The nanobody covered a mostly helical patch on the bacterial ribonuclease VapC, where two stretches of the target chain, each interrupted by a short loop, presented a mixture of hydrophobic, small polar and charged side chains. All structures and binding changes described here came from a computational model, and none was observed in an experiment.

Target sequence: MNVVDTSGWLAYFAGEPNAKHFAPALQTPQELVVPTVTLYEVFKVVLRESSESAALQAVAAMQKGTVVDLSPKLALAASKLSLQHALPMADAIILATAQAFEATLWTQDAHFKGLDGVKYVVKK

Starting nanobody (VHH) sequence: QVQLQESGGGSVQAGGSLTLSCAASGYSSDLRVIGWFRQAPGKENEGVAAITTTVGLTTYADSVKGRFTISRDNAKDTVYLRMNSLKPEDTAIYYCASARFINLDPSVYLYWGQGTQVTVSS

Structure prediction before any mutation:
């Protein structure tokens, strides 16, 4: 099982150099978990920096994976991770979701560098 | 700065095939997303297909799915549109263009080629 954070999705849709590191997980949707907060963040960035049409296309592609909503259990787990690792709220929700599914978290966001279960690549 | 040049347009009978080429040059960050667009007489510009040049992520308009294939070469400086099973309604000027994110919305594409004519006769 794989989770890709917002930074990885945006690299993929923009064709950034690191897209090749995220592509295997993103092209295996049957093993892909998508936290709803990641949909929110990707949609907002693409809406701001392109258009609503482009943003809808991006989130439609993301929804080929298994979308997971923020449950009370996940919210509490995310709060603890946020304090333990000094993570912003969205990052903590993404990490908590990945841990709940025993998934690998793929990212280029340095907030995750060095954390267990995370595959981090430096943004080029 | 990105520079885009289309080639490969022409005339063909319905059911035929053509391959368009988009030669792209400039800084690599401006070449990461390439799309093909078309404008028929009296119609608005519409998205046909787009590709990211790094991993080959593609998207297609519903009207061309299964008939058109977008691809890139290994050198990453040319993007192709292979058009099979052509119909008279595919007649248009075809443009390649570049954008930040993969999509089929022409309003967010920044750099445009000059266009190449495709004519499909019945």
């Amino acid at each position: 099982m794989n989770v890709v954070d917002t930074s990885g999705w945006l690299a993929y849709f923009a064709g950034e150099p690191n897209a090749k590191h995220f592509a295997p997980a993103l092209q295996t949707p049957q093993e892909l978990v998508v936290p709803t907060v990641t949909l929110y963040e990707v949609f907002k960035v693409v809406l701001r920096e392109s258009s609503e049409s482009a943003a809808l296309q991006a989130v439609a592609a993301m929804q080929k994976g298994t979308v997971v909503d923020l449950s009370p259990k996940l919210a509490l787990a995310a709060s603890k991770l946020s304090l333990q690792h000094a993570l912003p709220m969205a990052d903590a929700i993404i990490l908590a979701t990945a841990q709940a599914f025993e998934a690998t978290l793929w990212t280029q966001d340095a907030h995750f560098k060095g954390l267990d279960g995370v595959k981090y690549v430096v943004k080029k | 700065q990105v520079q885009l040049q289309e080639s490969g347009g022409g005339s063909v009978q319905a059911g035929g095939s053509l391959t368009l080429s988009c030669a792209a040059s400039g800084y690599s960050s401006d070449l990461r997303v390439i799309g093909w667009f078309r404008q028929a007489p009296g119609k608005e510009n519409e998205g046909v297909a787009a590709i990211t040049t790094t991993v080959g992520l593609t998207t297609y308009a519903d009207s061309v799915k299964g008939r058109f294939t977008i691809s890139r070469d290994n050198a990453k400086d040319t993007v192709y549109l292979r058009m099979n099973s052509l119909k008279p309604e595919d007649t248009a000027i075809y443009y390649c263009a570049s954008a930040r994110f993969i999509n089929l919305d022409p309003s967010v594409y920044l750099y445009w080629g000059q266009g190449t004519q495709v004519t499909v006769s019945s």

Residues are numbered sequentially along each chain, without an antibody numbering scheme. In the starting model, the binder's CDR1 and CDR2 lay against the target stretch from Tyr12 to Ala23, while CDR3 reached both the helix carrying Phe13 and the stretch from Val46 to Gln57. Each candidate was made from the best design so far, called the parent sequence, and compared with it.

As far as binding the target went, R32P was predicted to be strongly detrimental. In the parent sequence, Arg32 of CDR1 lay against the target's Gly15, Glu16 and Pro17. With proline there, the model could not place the binder with confidence. Proline has little reach and restricts the backbone, and either property could have disturbed this contact. The mutation was dropped.

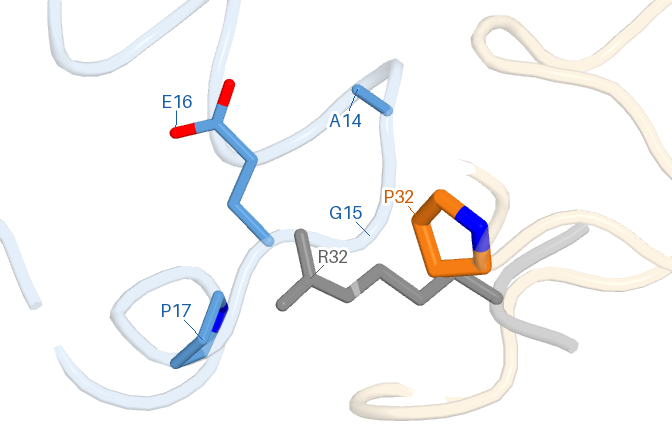
R32P near the target's Ala14, Gly15, Glu16 and Pro17, with the old side chain in gray, the new one in orange and target residues in blue. Each close-up shows one of several predicted models, with close polar atoms joined by dashes; the discussion ignores those that don't recur across predictions.

Applied to this binder, T59V was predicted to be beneficial for binding. Neither threonine nor valine at this CDR2 position made a lasting contact with the target. The mutation exchanged a hydroxyl for a methyl group while preserving the side chain's shape, so an indirect effect on the binder was possible, but the contacts did not explain the gain. T59V became part of the parent sequence.

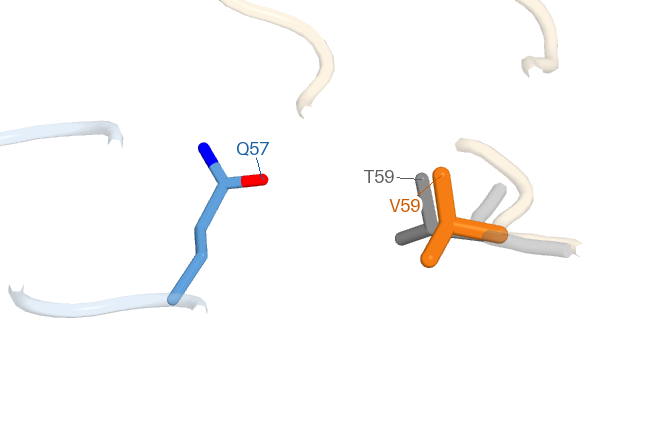
T59V, shown with the target's Gln57.

Under V55I/R100K, the modelled interface became much weaker. Ile55 in CDR2 touched the same target residues as valine had, namely Tyr12, Ala19, Lys20 and Ala23. Lys100 in CDR3 preserved the salt bridge that arginine had made to the target's Glu49. The contacts thus offered no explanation, and this candidate alone could not show which mutation was responsible. The pair was discarded.

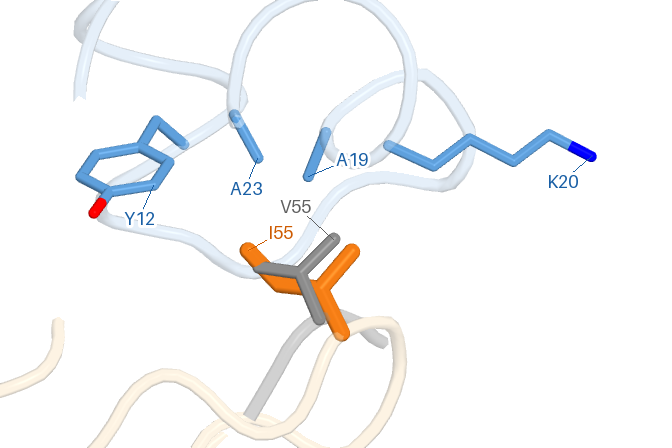
V55I among the target's Tyr12, Ala19, Lys20 and Ala23.

For predicted binding, N103P was highly detrimental. Asn103 of CDR3 had rested on the target's Ala54, and the proline candidate had no reliable bound arrangement. The flanking binder residues both made hydrogen bonds through their backbones, Ile102 to the backbone of the target's Phe13 and Leu104 to its Gln57. A rigid ring between them may have disrupted the loop shape those bonds required. Asn103 stayed.

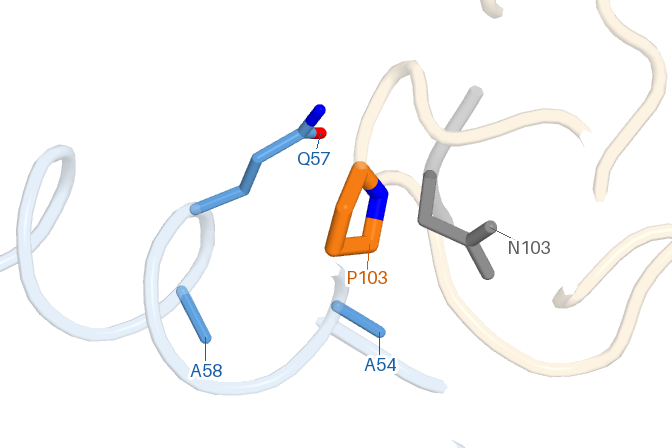
N103P beside the target's Ala54, Gln57 and Ala58.

Introduced into the parent sequence, R100W was expected to be very damaging to binding. The binder's Arg100 had paired with the target's Glu49, whereas the tryptophan candidate could not be positioned with any certainty. Tryptophan is bulky and uncharged, so it cannot form that salt bridge and may also have fitted the space poorly. The parent sequence was retained.

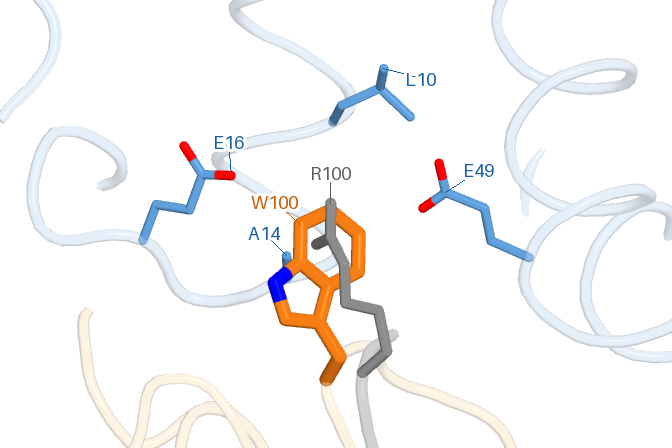
R100W laid onto the earlier design's pose, with the target's Leu10, Ala14, Glu16 and Glu49.

With R100K alone, the computed interface became neither appreciably stronger nor weaker. Lysine, like arginine, carries a positive charge on a long flexible chain, and it maintained the salt bridge to the target's Glu49. The result also pointed to V55I as the likely problem in the earlier pair, perhaps because its extra carbon crowded a snug site. With no gain to offer, R100K was not adopted.

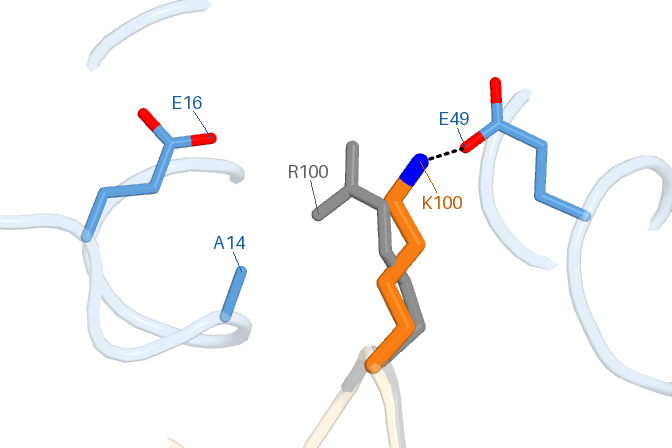
R100K near the target's Ala14, Glu16 and Glu49.

Where binding was concerned, D105S was predicted to be severely detrimental. Asp105 in CDR3 had formed a hydrogen bond with the target's Ser51 and leaned on Ser53. The serine candidate yielded no trustworthy complex. Serine can also form hydrogen bonds, but it is shorter and uncharged, and probably could not stand in for the carboxylate. Asp105 was kept.

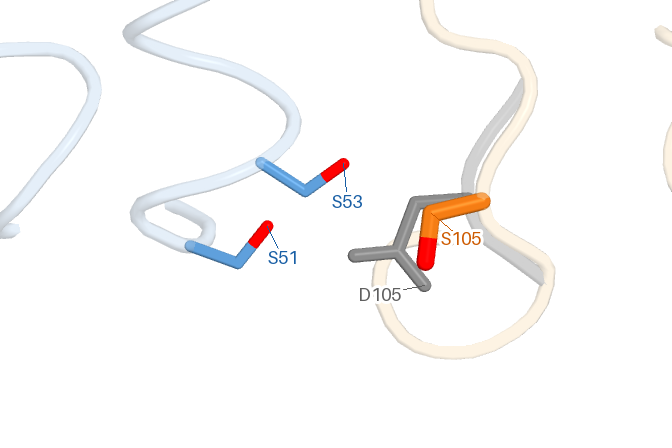
D105S laid onto the earlier design's pose, beside the target's Ser51 and Ser53.

In this binder, R32A was predicted to be markedly harmful to binding. Alanine still touched the target's Gly15 but no longer reached Glu16 or Pro17. The losses extended to CDR3, where Leu104 gave up its backbone hydrogen bond to the target's Gln57 and Asp105 came away from the target's Ser53. Together with R32P, this suggested that arginine's long side chain helped seat the whole binder. The candidate was set aside.

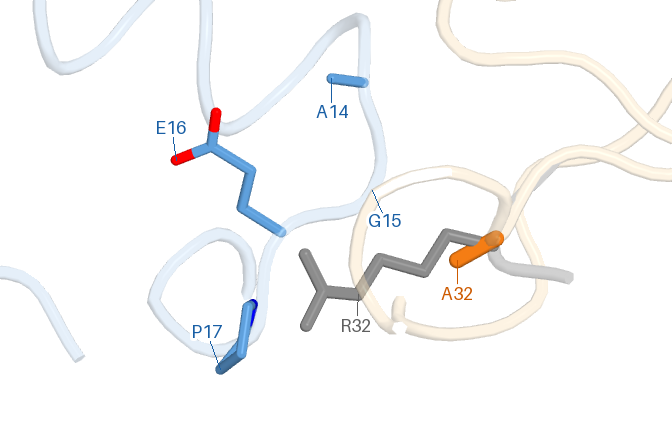
R32A against the target's Ala14, Gly15, Glu16 and Pro17.

Under V108T, the predicted interface became stronger. Both the old and new CDR3 side chains lay against the target's Ser50. Threonine is close to valine in size, and its hydroxyl may have suited this serine-rich surface better than a methyl group did, although no new hydrogen bond appeared to confirm the idea. The parent sequence now carried T59V/V108T.

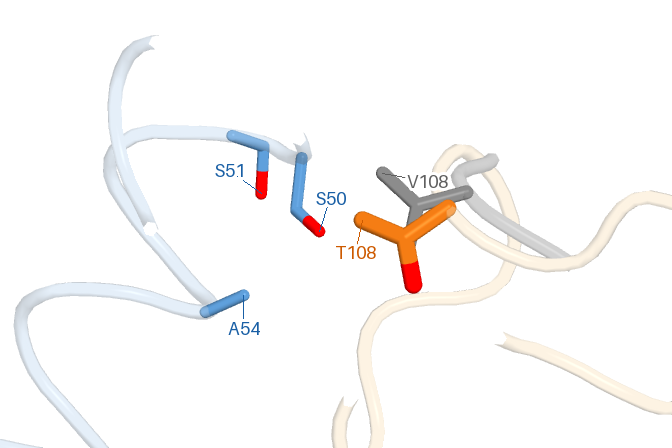
V108T near the target's Ser50, Ser51 and Ala54.

As for binding the target, T108I was computed to be strongly detrimental. Threonine's contact with the target's Ser50 gave way to a model in which the binder's placement was uncertain. Isoleucine is nonpolar like the original valine but one carbon larger, which suggested that there was little spare room here. Thr108 remained.

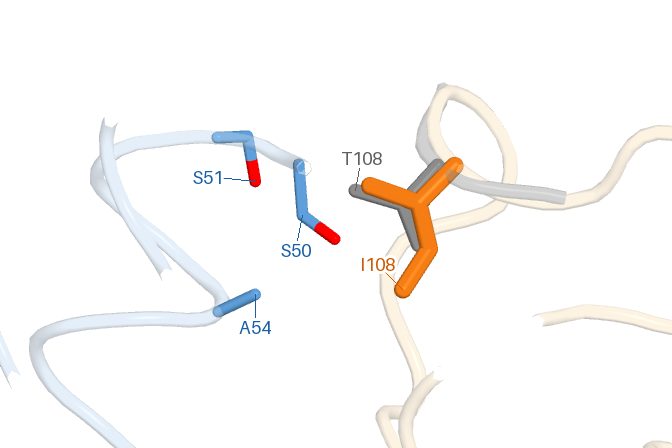
T108I near the target's Ser50, Ser51 and Ala54.

Applied to the updated parent sequence, R100K was predicted to be essentially neutral for binding. The binder's lysine again took over the salt bridge to the target's Glu49, reinforcing the inference that either positively charged side chain could serve. The parent sequence kept Arg100.

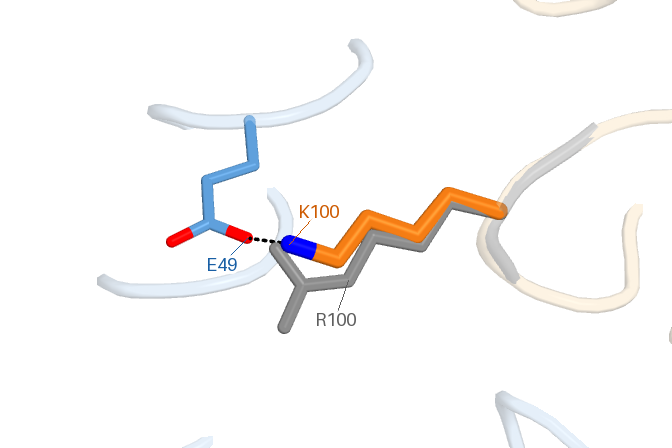
R100K opposite the target's Glu49.

With I102M/N103F, the modelled interface became far weaker. In CDR3, Met102 retained the backbone hydrogen bond to the target's Phe13 but lost isoleucine's packing against that residue. Phe103 spread beyond asparagine's contact with the target's Ala54 to reach Phe13, Gln57 and Ala58 as well. Elsewhere, the binder's Val55 gained contacts with the target's Gly15 and Pro17 and a backbone hydrogen bond to Lys20. CDR1, however, loosened: Arg32 left the target's Gly15 and Pro17, and Val33 left its Ala14.

This pattern suggested that the binder had shifted, and that its new contacts did not compensate for the old ones. Neither mutation was tested separately, so neither could be singled out, and both were dropped.

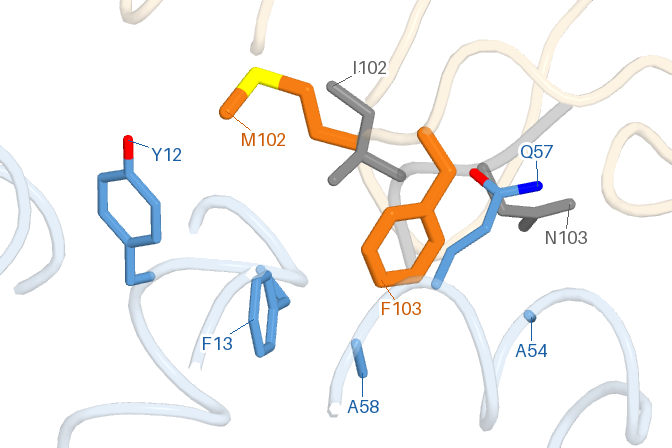
I102M/N103F with the target's Tyr12, Phe13, Ala54, Gln57 and Ala58.

In terms of predicted binding, F101S was highly detrimental. Phe101 of CDR3 had nestled among the target's Leu10, Phe13, Ala14 and Val46, a hydrophobic cluster joining both stretches of the site. With serine, the model settled on no dependable pose. A small polar side chain would probably have left that space unfilled, removing an anchor of the interface. Phe101 was retained.

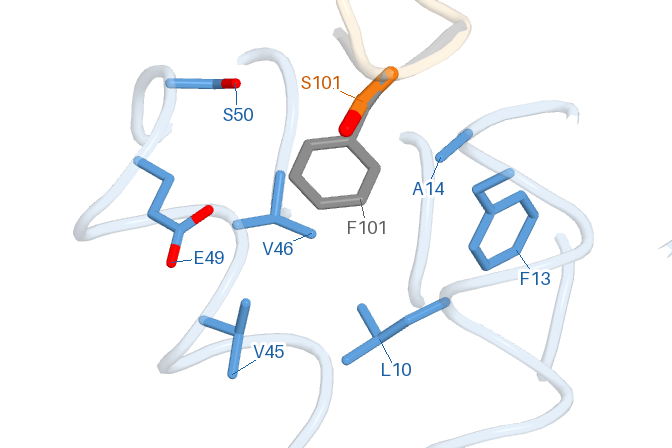
F101S laid onto the earlier design's pose, among the target's Leu10, Phe13, Ala14, Val45, Val46, Glu49 and Ser50.

Introduced into this binder, L57Y/R100K was predicted to be beneficial for binding. Leu57 in CDR2 had touched the target's Tyr12 and Phe13 in the starting model, but only Tyr12 in the current parent sequence. Tyrosine reached both, while Lys100 preserved the salt bridge to the target's Glu49. Because R100K alone had been neutral on this same parent sequence, the gain most likely came from L57Y, whose broad ring plausibly suited its aromatic neighbors. Both mutations were carried forward.

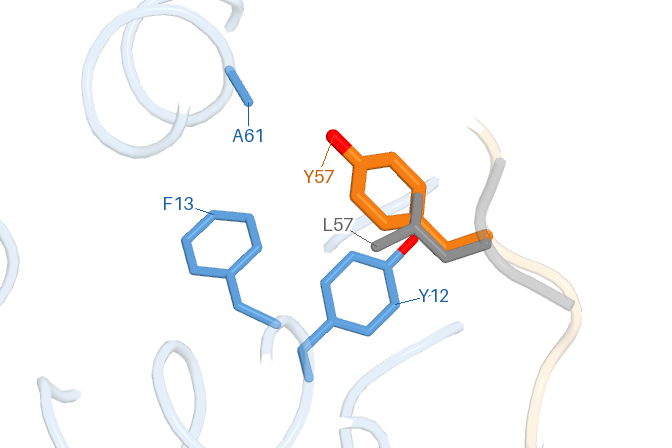
L57Y beside the target's Tyr12, Phe13 and Ala61.

Under D105L, the computed interface became much weaker. Leucine still rested on the target's Ser53 but could not form aspartate's hydrogen bond to Ser51, and the binder's Thr108 lost contact with the target's Ser50. Serine had offered polarity without reach, and leucine offered similar bulk without polarity, suggesting that the position needed both. The mutation was not kept.

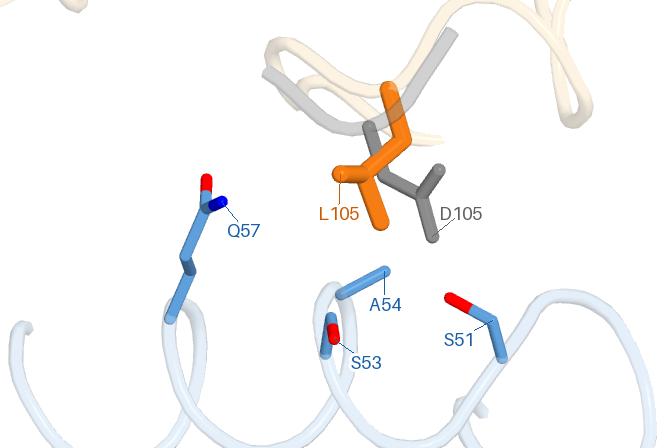
D105L near the target's Ser51, Ser53, Ala54 and Gln57.

As far as binding went, T108Q was predicted to be strongly detrimental. Glutamine kept threonine's contact with the target's Ser50 and extended to Ser51, but the binder's Phe101 lost touch with the target's Val46. The longer side chain may have nudged CDR3 out of place. Since both isoleucine and glutamine fared poorly, compact size appeared to be the main requirement, with polarity helping only within that limit. The parent sequence was unchanged.

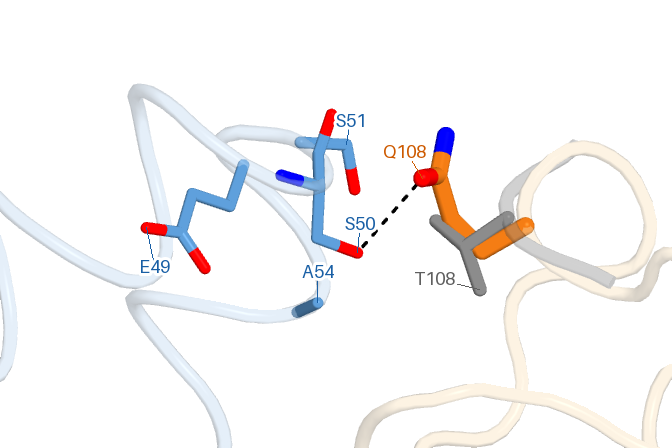
T108Q near the target's Glu49, Ser50, Ser51 and Ala54.

The best design overall carried L57Y/T59V/R100K/V108T. It had a confidently modelled interface and was predicted to bind far better than the starting nanobody.

Final sequence: QVQLQESGGGSVQAGGSLTLSCAASGYSSDLRVIGWFRQAPGKENEGVAAITTTVGYTVYADSVKGRFTISRDNAKDTVYLRMNSLKPEDTAIYYCASAKFINLDPSTYLYWGQGTQVTVSS

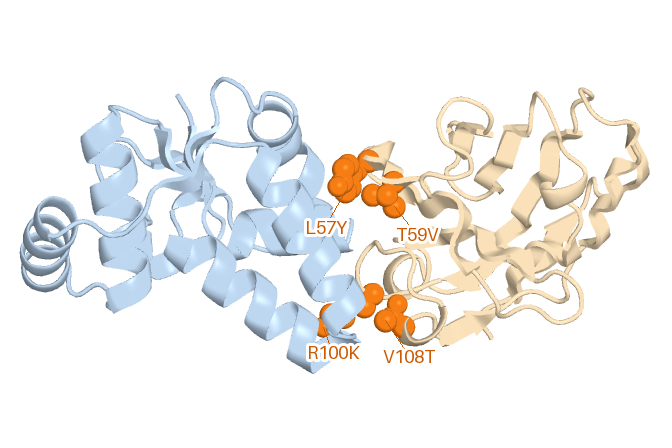
The whole final complex, with the target in pale blue, the binder in pale orange and the side chains that differ from the start as orange spheres.

Against this target, the predictions favored a large hydrophobic side chain, phenylalanine, at binder position 101 to fill the space among the target's Leu10, Phe13, Ala14 and Val46, and tyrosine at position 57 to cover its Tyr12 and Phe13. They favored arginine or lysine at position 100 opposite the target's Glu49, and the long reach of Arg32 across the target's Gly15 to Pro17. Along the target's serines, the preferred binder residues were Asp105, for its hydrogen bond to Ser51, and a compact, polar Thr108 against Ser50. Valine was preferred at position 59, for reasons the contacts did not reveal.

The predictions argued against proline at binder positions 32 and 103, shorter side chains at 32, 101 and 105, a nonpolar residue at 105, and a bulky uncharged one at 100. They also disfavored extra bulk at 108 and probably at 55, as well as the combined replacement of Ile102 and Asn103 with methionine and phenylalanine. Reaching more of the target was not enough in itself: the favored mutations left the existing hydrophobic packing, salt bridge and hydrogen bonds in place.